Nanobody variants against a Nostocales SprT-like protein

The target is a SprT-like domain-containing protein from Nostocales, possibly a single domain of it. Its site is a largely helical surface with adjoining loops. All structures and binding effects described here come from computation, and none has been measured.

Target sequence: MEDWQVFCTQWQQRLKLQDWDVNVKIVSLREMGESLSGSVTYNIGKKIADIKLIKPEDYPCDSMRPQDMEETLVHELLHLHFAPLGIENDTPEQLAEEQAINALAKALIQFKRSTTPMENFPEG

Starting nanobody (VHH): QLQLVESGGGLVQAGGSMRLSCAASRNIFLILMGWHRQAPGKQRELVAKILLDLTEYADSVKGRFTISRDNTKNTVYLQMNSLKVEDTAVYYCAAYDFKTLRDYWGQGTQVTVSS

Predicted starting complex, target first:
Amino acid sequence: MEDWQVFCTQWQQRLKLQDWDVNVKIVSLREMGESLSGSVTYNIGKKIADIKLIKPEDYPCDSMRPQDMEETLVHELLHLHFAPLGIENDTPEQLAEEQAINALAKALIQFKRSTTPMENFPEG
Amino acid sequence: QLQLVESGGGLVQAGGSMRLSCAASRNIFLILMGWHRQAPGKQRELVAKILLDLTEYADSVKGRFTISRDNTKNTVYLQMNSLKVEDTAVYYCAAYDFKTLRDYWGQGTQVTVSS
Repeated sequence: MEDWQVFCTQWQQRLKLQDWDVNVKIVSLREMGESLSGSVTYNIGKKIADIKLIKPEDYPCDSMRPQDMEETLVHELLHLHFAPLGIENDTPEQLAEEQAINALAKALIQFKRSTTPMENFPEG
Repeated sequence: QLQLVESGGGLVQAGGSMRLSCAASRNIFLILMGWHRQAPGKQRELVAKILLDLTEYADSVKGRFTISRDNTKNTVYLQMNSLKVEDTAVYYCAAYDFKTLRDYWGQGTQVTVSS
């Protein structure tokens, strides 16, 4: 079993979020309370945050997209950078924020996974 | 608006080294920065890109070129070592802003590698 708290600390360093106290928990769908891959709750003044990631057993088995728990973790952490904007729910600004976070998280994960040295791979 | 200004190009002999700089007019935190090049008669191609501390390179430059950044100066660098004649091109600094979904480009700097 991976230590998601360790992964979170590593990503906080990369994202320059070391001043946040972030707790990561793997939760059931029942604990999540709604059909989400992940969620974050935070207090900006205290710089504390709780991230929930849905456990693999509760991820939809009929999804056309496989679960990527690391990408979800990065997505939730990125909300901490946008939190000072104070964007209200159900606004065009919130949609734009989610779009930016989705694109950033995807790009960051792709970059991290593509940096494996080619010298370490078998060549045909 | 994000303005990018390249510098550091010029003439260099094959096997030599050169460092390009790209100064940005605004903070580049969480901005995808990169270098592209266009050789005479060819399409513009990606050379290297950087987002935070993560980097990616075209196969043709891996092990020879290094992209880096200095956030305090809003500047991205391309260190080019073991230069080859086929590296001759106009090199462009590029940025992609995830918030606006727009690309920004510099005017380019010529790098000429002589044999």

Residues are numbered sequentially along each chain, without an antibody scheme. All mutations are in the binder, and each variant is built from and compared with the best design so far, initially the starting nanobody.

The mutation p.Phe98Leu replaces a CDR3 ring that lies against target Ala103, Leu104 and Ala107. Its predicted effect on binding is strongly unfavorable. The variant cannot be placed reliably on the target, perhaps because leucine covers too little of this alanine-rich helix face.

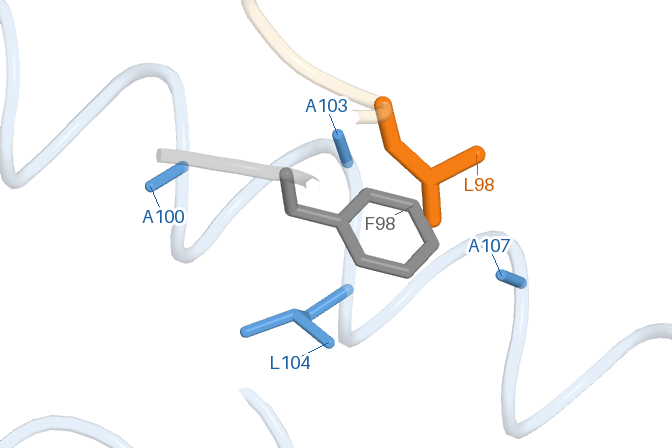
Close-up of p.Phe98Leu overlaid on the earlier pose, with the old side chain gray, the new one orange, and target Ala100, Ala103, Leu104 and Ala107 blue. The close-ups each come from a single predicted structure, whose polar contacts are dashed; a bond that most other predictions lack is treated as absent in the text.

In p.Asp53Trp + p.Leu54Glu + p.Phe98Trp, the same ring changes along with two CDR2 residues: Asp53, salt-bridged to target Arg14, and Leu54, which meets target Arg14, Leu108, Phe111 and Lys112. When these are introduced, predicted binding is greatly weakened. No dependable pose emerges. Losing the bridge, putting charge on a nonpolar patch and enlarging the ring could each contribute.

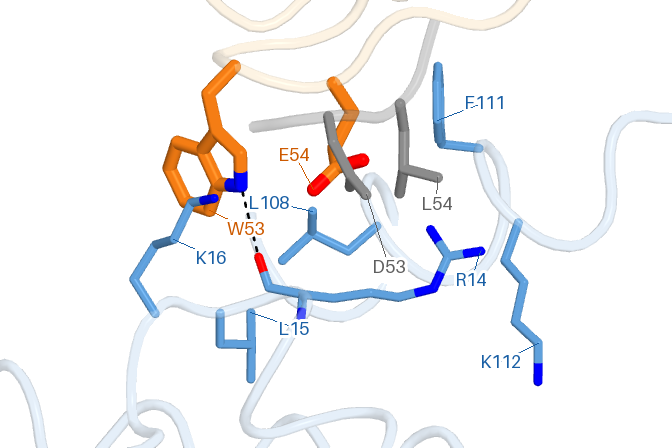
The mutations p.Asp53Trp + p.Leu54Glu near target Arg14, Leu108, Phe111 and Lys112.

In CDR3, p.Lys99Arg alters a lysine that only grazes target Ala100. It makes for a better predicted binder and is carried forward. Arg99 rests against target Phe82, plausibly because its flat guanidinium group suits an aromatic surface, and binder Leu46 gains contact with target Phe121.

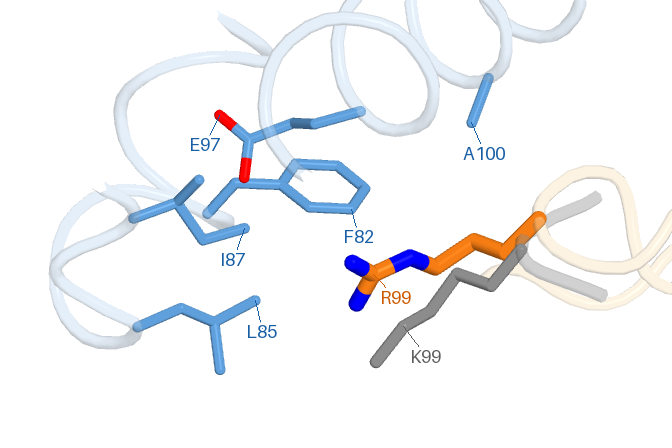
The mutation p.Lys99Arg beside target Phe82, Glu97 and Ala100.

The mutation p.Arg99His exchanges that arginine on target Phe82 for histidine. The computed effect is strongly unfavorable. There is no trustworthy pose to inspect, but a short, rigid, polar ring may adapt poorly here.

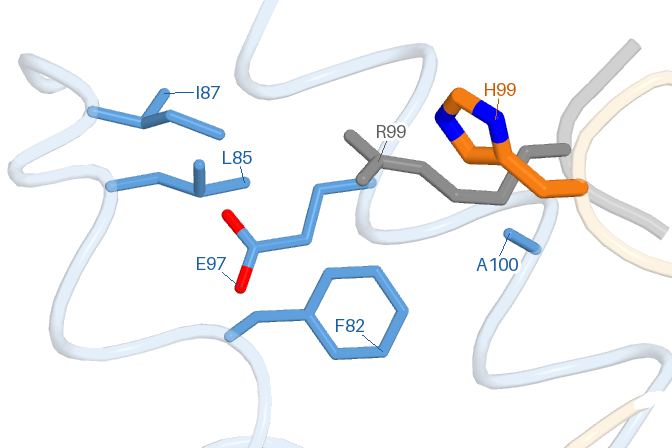
The mutation p.Arg99His beside target Phe82, Glu97 and Ala100.

In CDR1, p.Met33Trp enlarges a residue that brushes target Phe121. With it in place, modelled binding is much weaker. The binding position becomes uncertain. This side chain usually points into the nanobody core, where tryptophan may not fit.

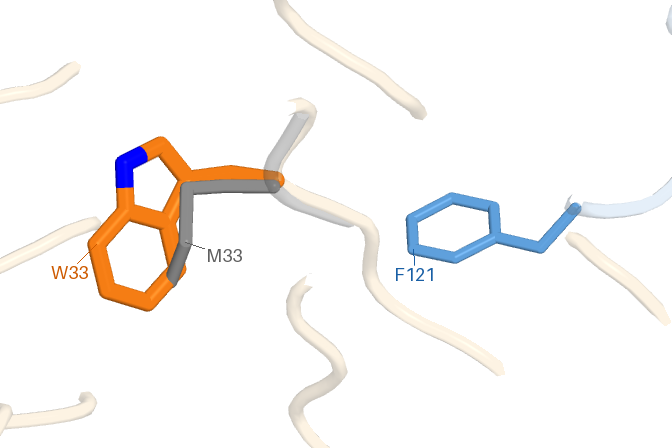
The mutation p.Met33Trp overlaid on the earlier pose, with target Phe121.

Also in CDR1, p.Leu30Ile reshapes a side chain that sits against target Leu104. It makes for a far worse predicted binder, with no reliable pose. Since size and hydrophobicity are preserved, branching next to the backbone is the likely problem.

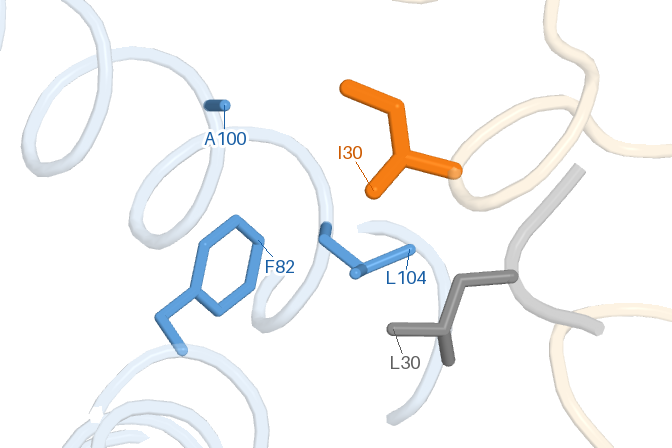
The mutation p.Leu30Ile near target Phe82, Ala100 and Leu104.

The mutation p.Gly34Ile adds a side chain where CDR1 just skims target Phe121. The predicted effect is favorable, and the mutation is kept. Ile34 makes no consistent target contact, while binder Leu32 loses target Phe121 and binder Leu46 loses target Met118 and Phe121. The contacts do not explain the gain.

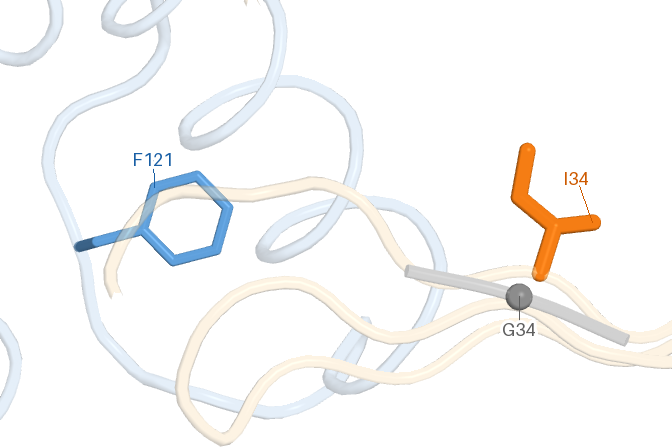
The mutation p.Gly34Ile with target Phe121.

The variant p.Glu56Gln + p.Arg99Leu + p.Arg102Glu spans CDR2 and CDR3. Beforehand, Glu56 touches target Phe111 and hydrogen-bonds to target Ser114, Arg99 lies on target Phe82, and Arg102 has no stable partner on the target. When the three are introduced, predicted binding improves, and all are carried forward. The pose shifts: Gln56 keeps Phe111 without the hydrogen bond, Leu99 settles on target Ala100, and Glu102 stays off the target. A neutral amide may suit the neighborhood of Phe111 better than a charge, but this variant cannot assign credit.

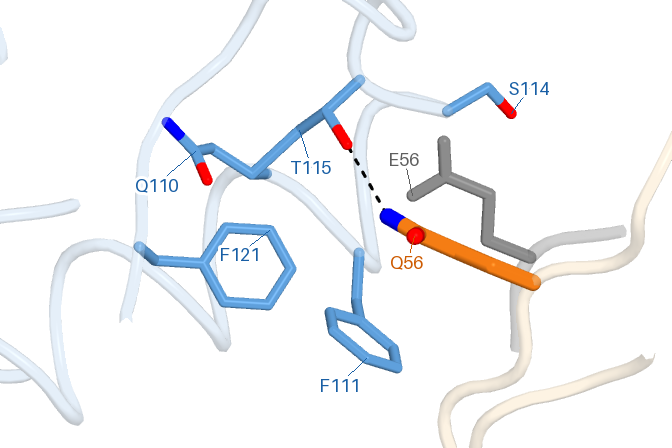
The mutation p.Glu56Gln near target Gln110, Phe111 and Ser114.

The reversion p.Ile34Gly removes a side chain with no lasting target contact. It makes for an essentially unchanged predicted binder, so Ile34 stays. Gly34 again grazes target Phe121, binder Ala94 and Tyr96 close against that ring, and binder Lys49 hydrogen-bonds to the backbone of target Glu119. The earlier advantage of isoleucine apparently depends on the surrounding sequence.

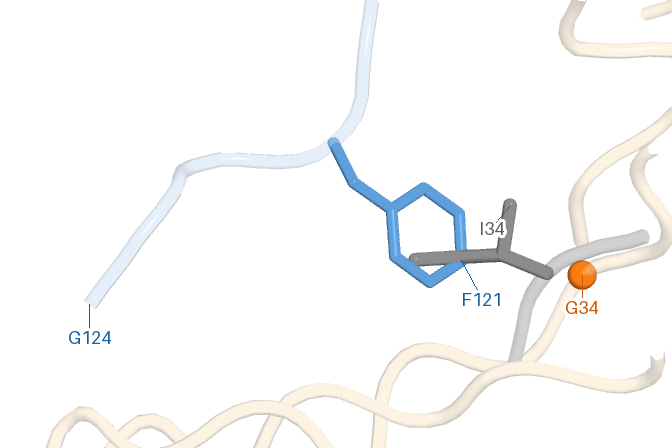
The mutation p.Ile34Gly with target Phe121 and Gly124.

In p.Ile34Gly + p.Leu99Arg + p.Leu101Gly, only Leu99 among the outgoing residues holds a target contact, with Ala100. No appreciable effect is predicted, and the variant is set aside. Arg99 returns to target Phe82, and the glycines brush target Phe121 and Gly124, respectively. Binder Ala94 and Tyr96 gain Phe121, while binder Phe29 loses target Leu15. These exchanges may be minor or may cancel.

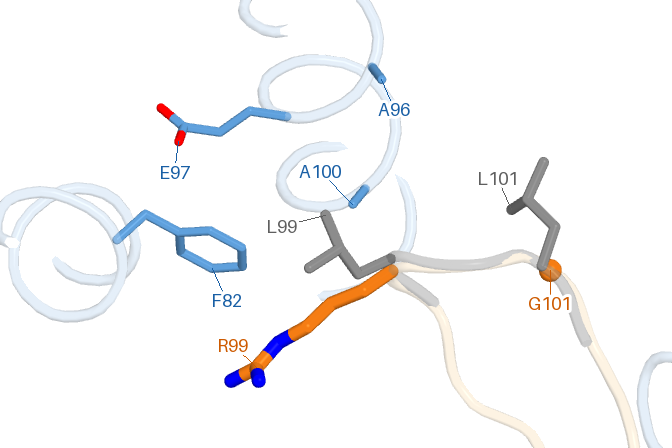
The mutations p.Leu99Arg + p.Leu101Gly with target Phe82, Glu97 and Ala100.

Alone, p.Leu99Arg replaces just the leucine on target Ala100. Computed binding is left essentially unchanged, and Leu99 is retained. Arginine again reaches target Phe82, suggesting that the two contacts are comparable alternatives.

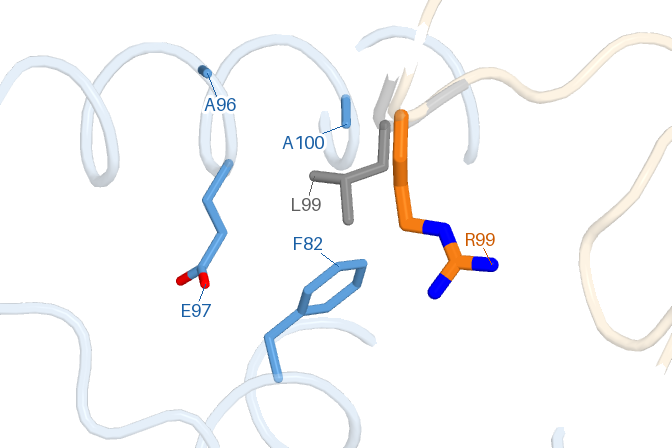
The mutation p.Leu99Arg beside target Phe82, Ala96, Glu97 and Ala100.

The variant p.Phe29Val + p.Leu51Phe + p.Tyr96Phe alters all three CDRs. Phe29 lies against target Leu15, Lys16 and His81, Leu51 nestles among target Leu104, Ala107, Leu108 and Phe111, and Tyr96 has no regular target contact. The combination makes for a far worse predicted binder, lacking a credible pose. A gap at position 29 or crowding at 51 is plausible, though neither is isolated.

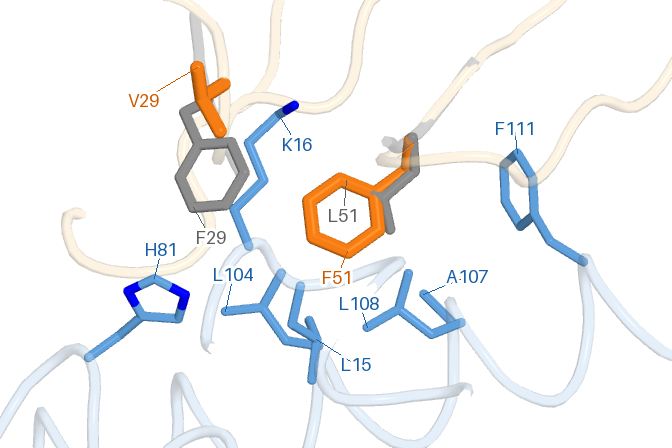
The mutations p.Phe29Val + p.Leu51Phe overlaid on the earlier pose, with target Leu15, His81, Leu104, Leu108 and Phe111.

The mutation p.Tyr96Leu changes only that CDR3 tyrosine, which stands clear of the target. The predicted effect is unfavorable. Leucine makes no stable contact either, so the interface offers no explanation, though the ring may help support the loop.

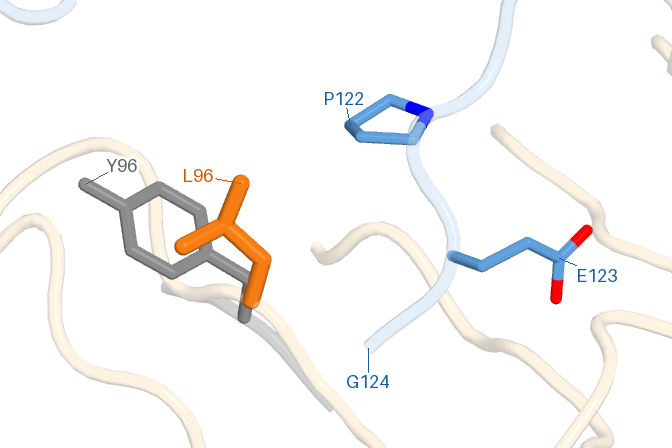
The mutation p.Tyr96Leu with target Pro122, Glu123 and Gly124.

In p.Leu32Ile + p.Phe98Tyr + p.Asp103Tyr, the outgoing residues are CDR1 Leu32 on target Phe111, CDR3 Phe98 on target Ala103, Leu104 and Ala107, and CDR3 Asp103 on target Gly124. When they are replaced, predicted binding is weakened. Ile32 and Tyr98 keep the same partners, and Tyr103 moves to target Phe121. Binder Trp105 gains target Glu123, and binder Phe29 loses target Leu15. A hydroxyl on the nonpolar helix face could be costly, but any of the three mutations may be responsible.

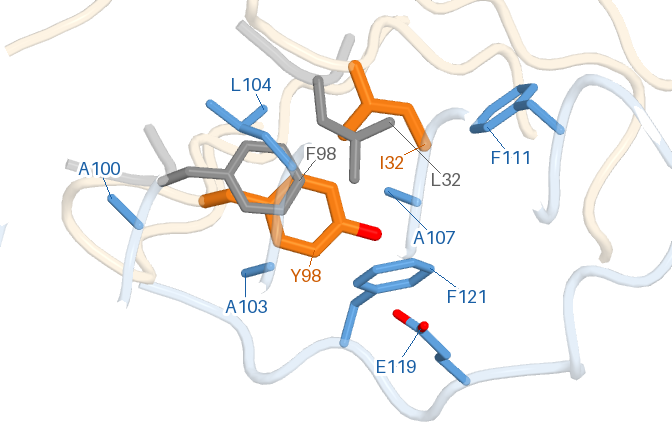
The mutations p.Leu32Ile + p.Phe98Tyr near target Ala103, Leu104, Ala107 and Phe111.

In CDR2, p.Leu54Phe enlarges the leucine touching target Arg14, Leu108, Phe111 and Lys112. It makes for a worse predicted binder. The ring keeps those partners and adds target Trp11, and binder Leu30 gains target Phe82. However, binder Asp53 leaves Arg14 for a salt bridge with target Lys16, and binder Phe29 loses target Leu15. The extra bulk seems to displace better contacts.

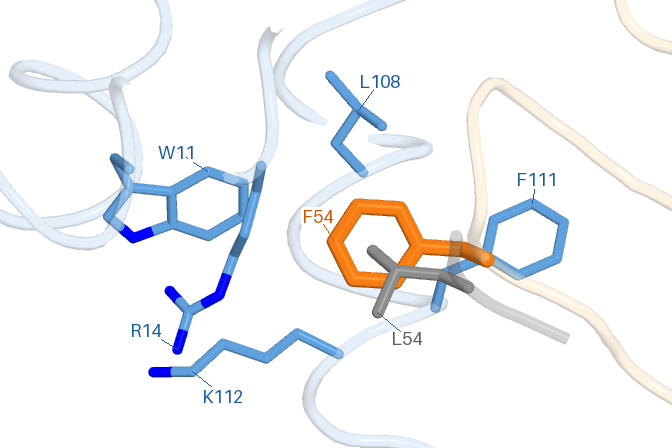
The mutation p.Leu54Phe among target Trp11, Arg14, Leu108, Phe111 and Lys112.

The mutation p.Leu101Gly strips a CDR3 side chain that has no persistent target contact. Essentially no effect is predicted, and Leu101 stays. Glycine has no partner either, so this side chain looks dispensable.

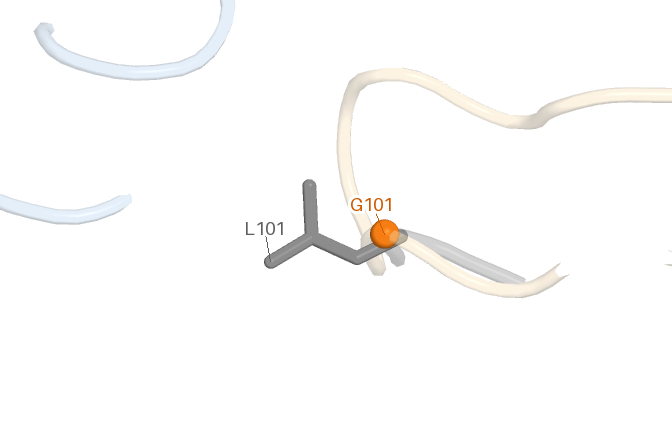
The mutation p.Leu101Gly, with no target residue near enough to draw.

Next to it, p.Glu102Arg reverses the charge of another residue held away from the target. When it is introduced, modelled binding remains about the same, and Glu102 is retained. The pose shifts but Arg102 finds no steady partner, suggesting that charge matters little here.

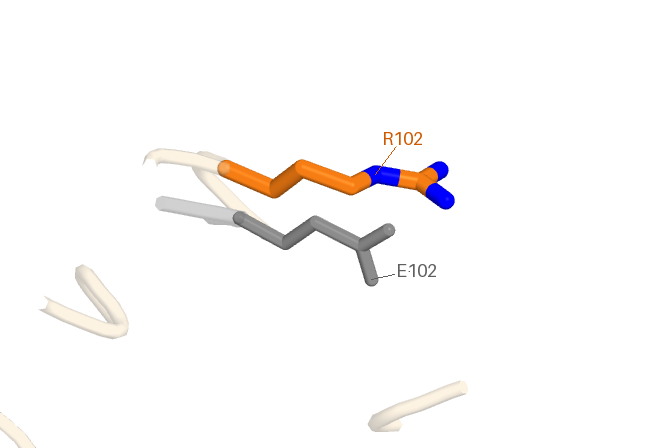
The mutation p.Glu102Arg, with no target residue near enough to draw.

The variant p.Lys49Leu + p.Ile50Tyr + p.Asp103Asn changes CDR2 Lys49, which leans on target Phe111, Ile50, which grazes that ring, and CDR3 Asp103, which meets target Gly124. It makes for a far worse predicted binder. Leu49 adds target Met118 and Phe121, Tyr50 still only grazes Phe111, Asn103 disengages, and binder His36 gains target Glu123. Meanwhile, binder Leu30 loses target Leu78, and binder Asp53 loses target Arg14, salt bridge included. Contacts with the target's C-terminal tail appear to be poor compensation.

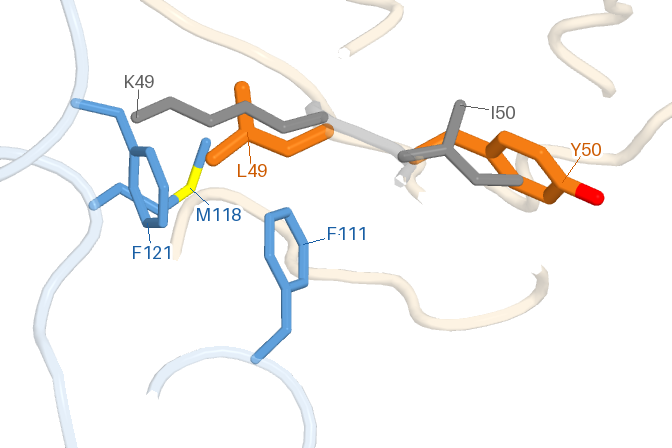
The mutations p.Lys49Leu + p.Ile50Tyr near target Phe111, Met118 and Phe121.

The mutation p.Phe29Tyr adds a hydroxyl to the CDR1 ring against target Leu15, Lys16 and His81. The computed effect is unfavorable. Tyr29 keeps His81 and hydrogen-bonds to the Leu15 backbone, but the pose shifts, with binder Leu30 losing target Leu78 and binder Leu52 losing target Leu15. Accommodating the hydroxyl probably costs more packing than the bond repays.

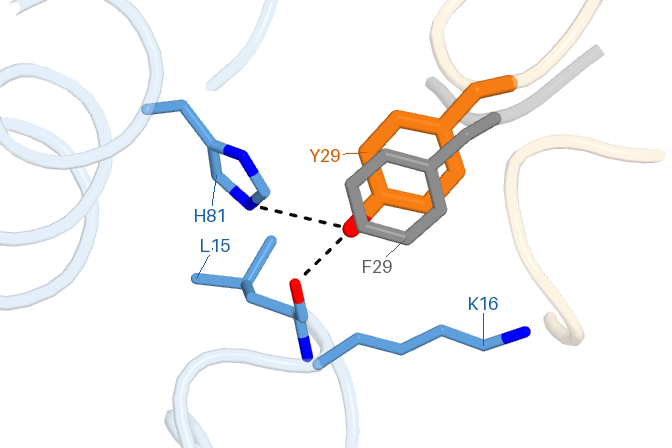
The mutation p.Phe29Tyr beside target Leu15, Lys16 and His81.

The best design overall is the starting nanobody with p.Gly34Ile + p.Glu56Gln + p.Lys99Leu + p.Arg102Glu. It is predicted to bind far better than the start, with moderate confidence in the modelled interface.

Final sequence: QLQLVESGGGLVQAGGSMRLSCAASRNIFLILMIWHRQAPGKQRELVAKILLDLTQYADSVKGRFTISRDNTKNTVYLQMNSLKVEDTAVYYCAAYDFLTLEDYWGQGTQVTVSS

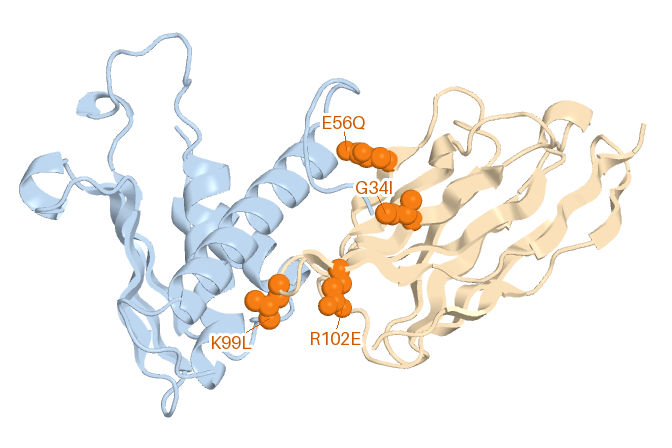
The final complex, with the target pale blue, the binder pale orange and the side chains that differ from the start as orange spheres.

The predictions favor closely fitted nonpolar side chains along the target helix bearing Leu104, Ala107, Leu108 and Phe111. The binder supplies leucines at 30, 32, 51, 52 and 54 and phenylalanine at 98, with Lys49 also on Phe111. At the edge, the predictions favor binder Phe29 against target Leu15, Lys16 and His81, and binder Asp53 paired with target Arg14.

Binder position 99 does about equally well with leucine or arginine, and tyrosine is preferred to leucine at 96. Gln56 is a reasonable choice, since reverting either companion mutation changes little, although it is never tested alone. Positions 34, 101 and 102 tolerate the alternatives tried in the final design. The predictions argue against Tyr29, Ile30, Trp33, Phe54, Leu98 and His99 in the binder, and show no reward for extra contacts with the target's tail.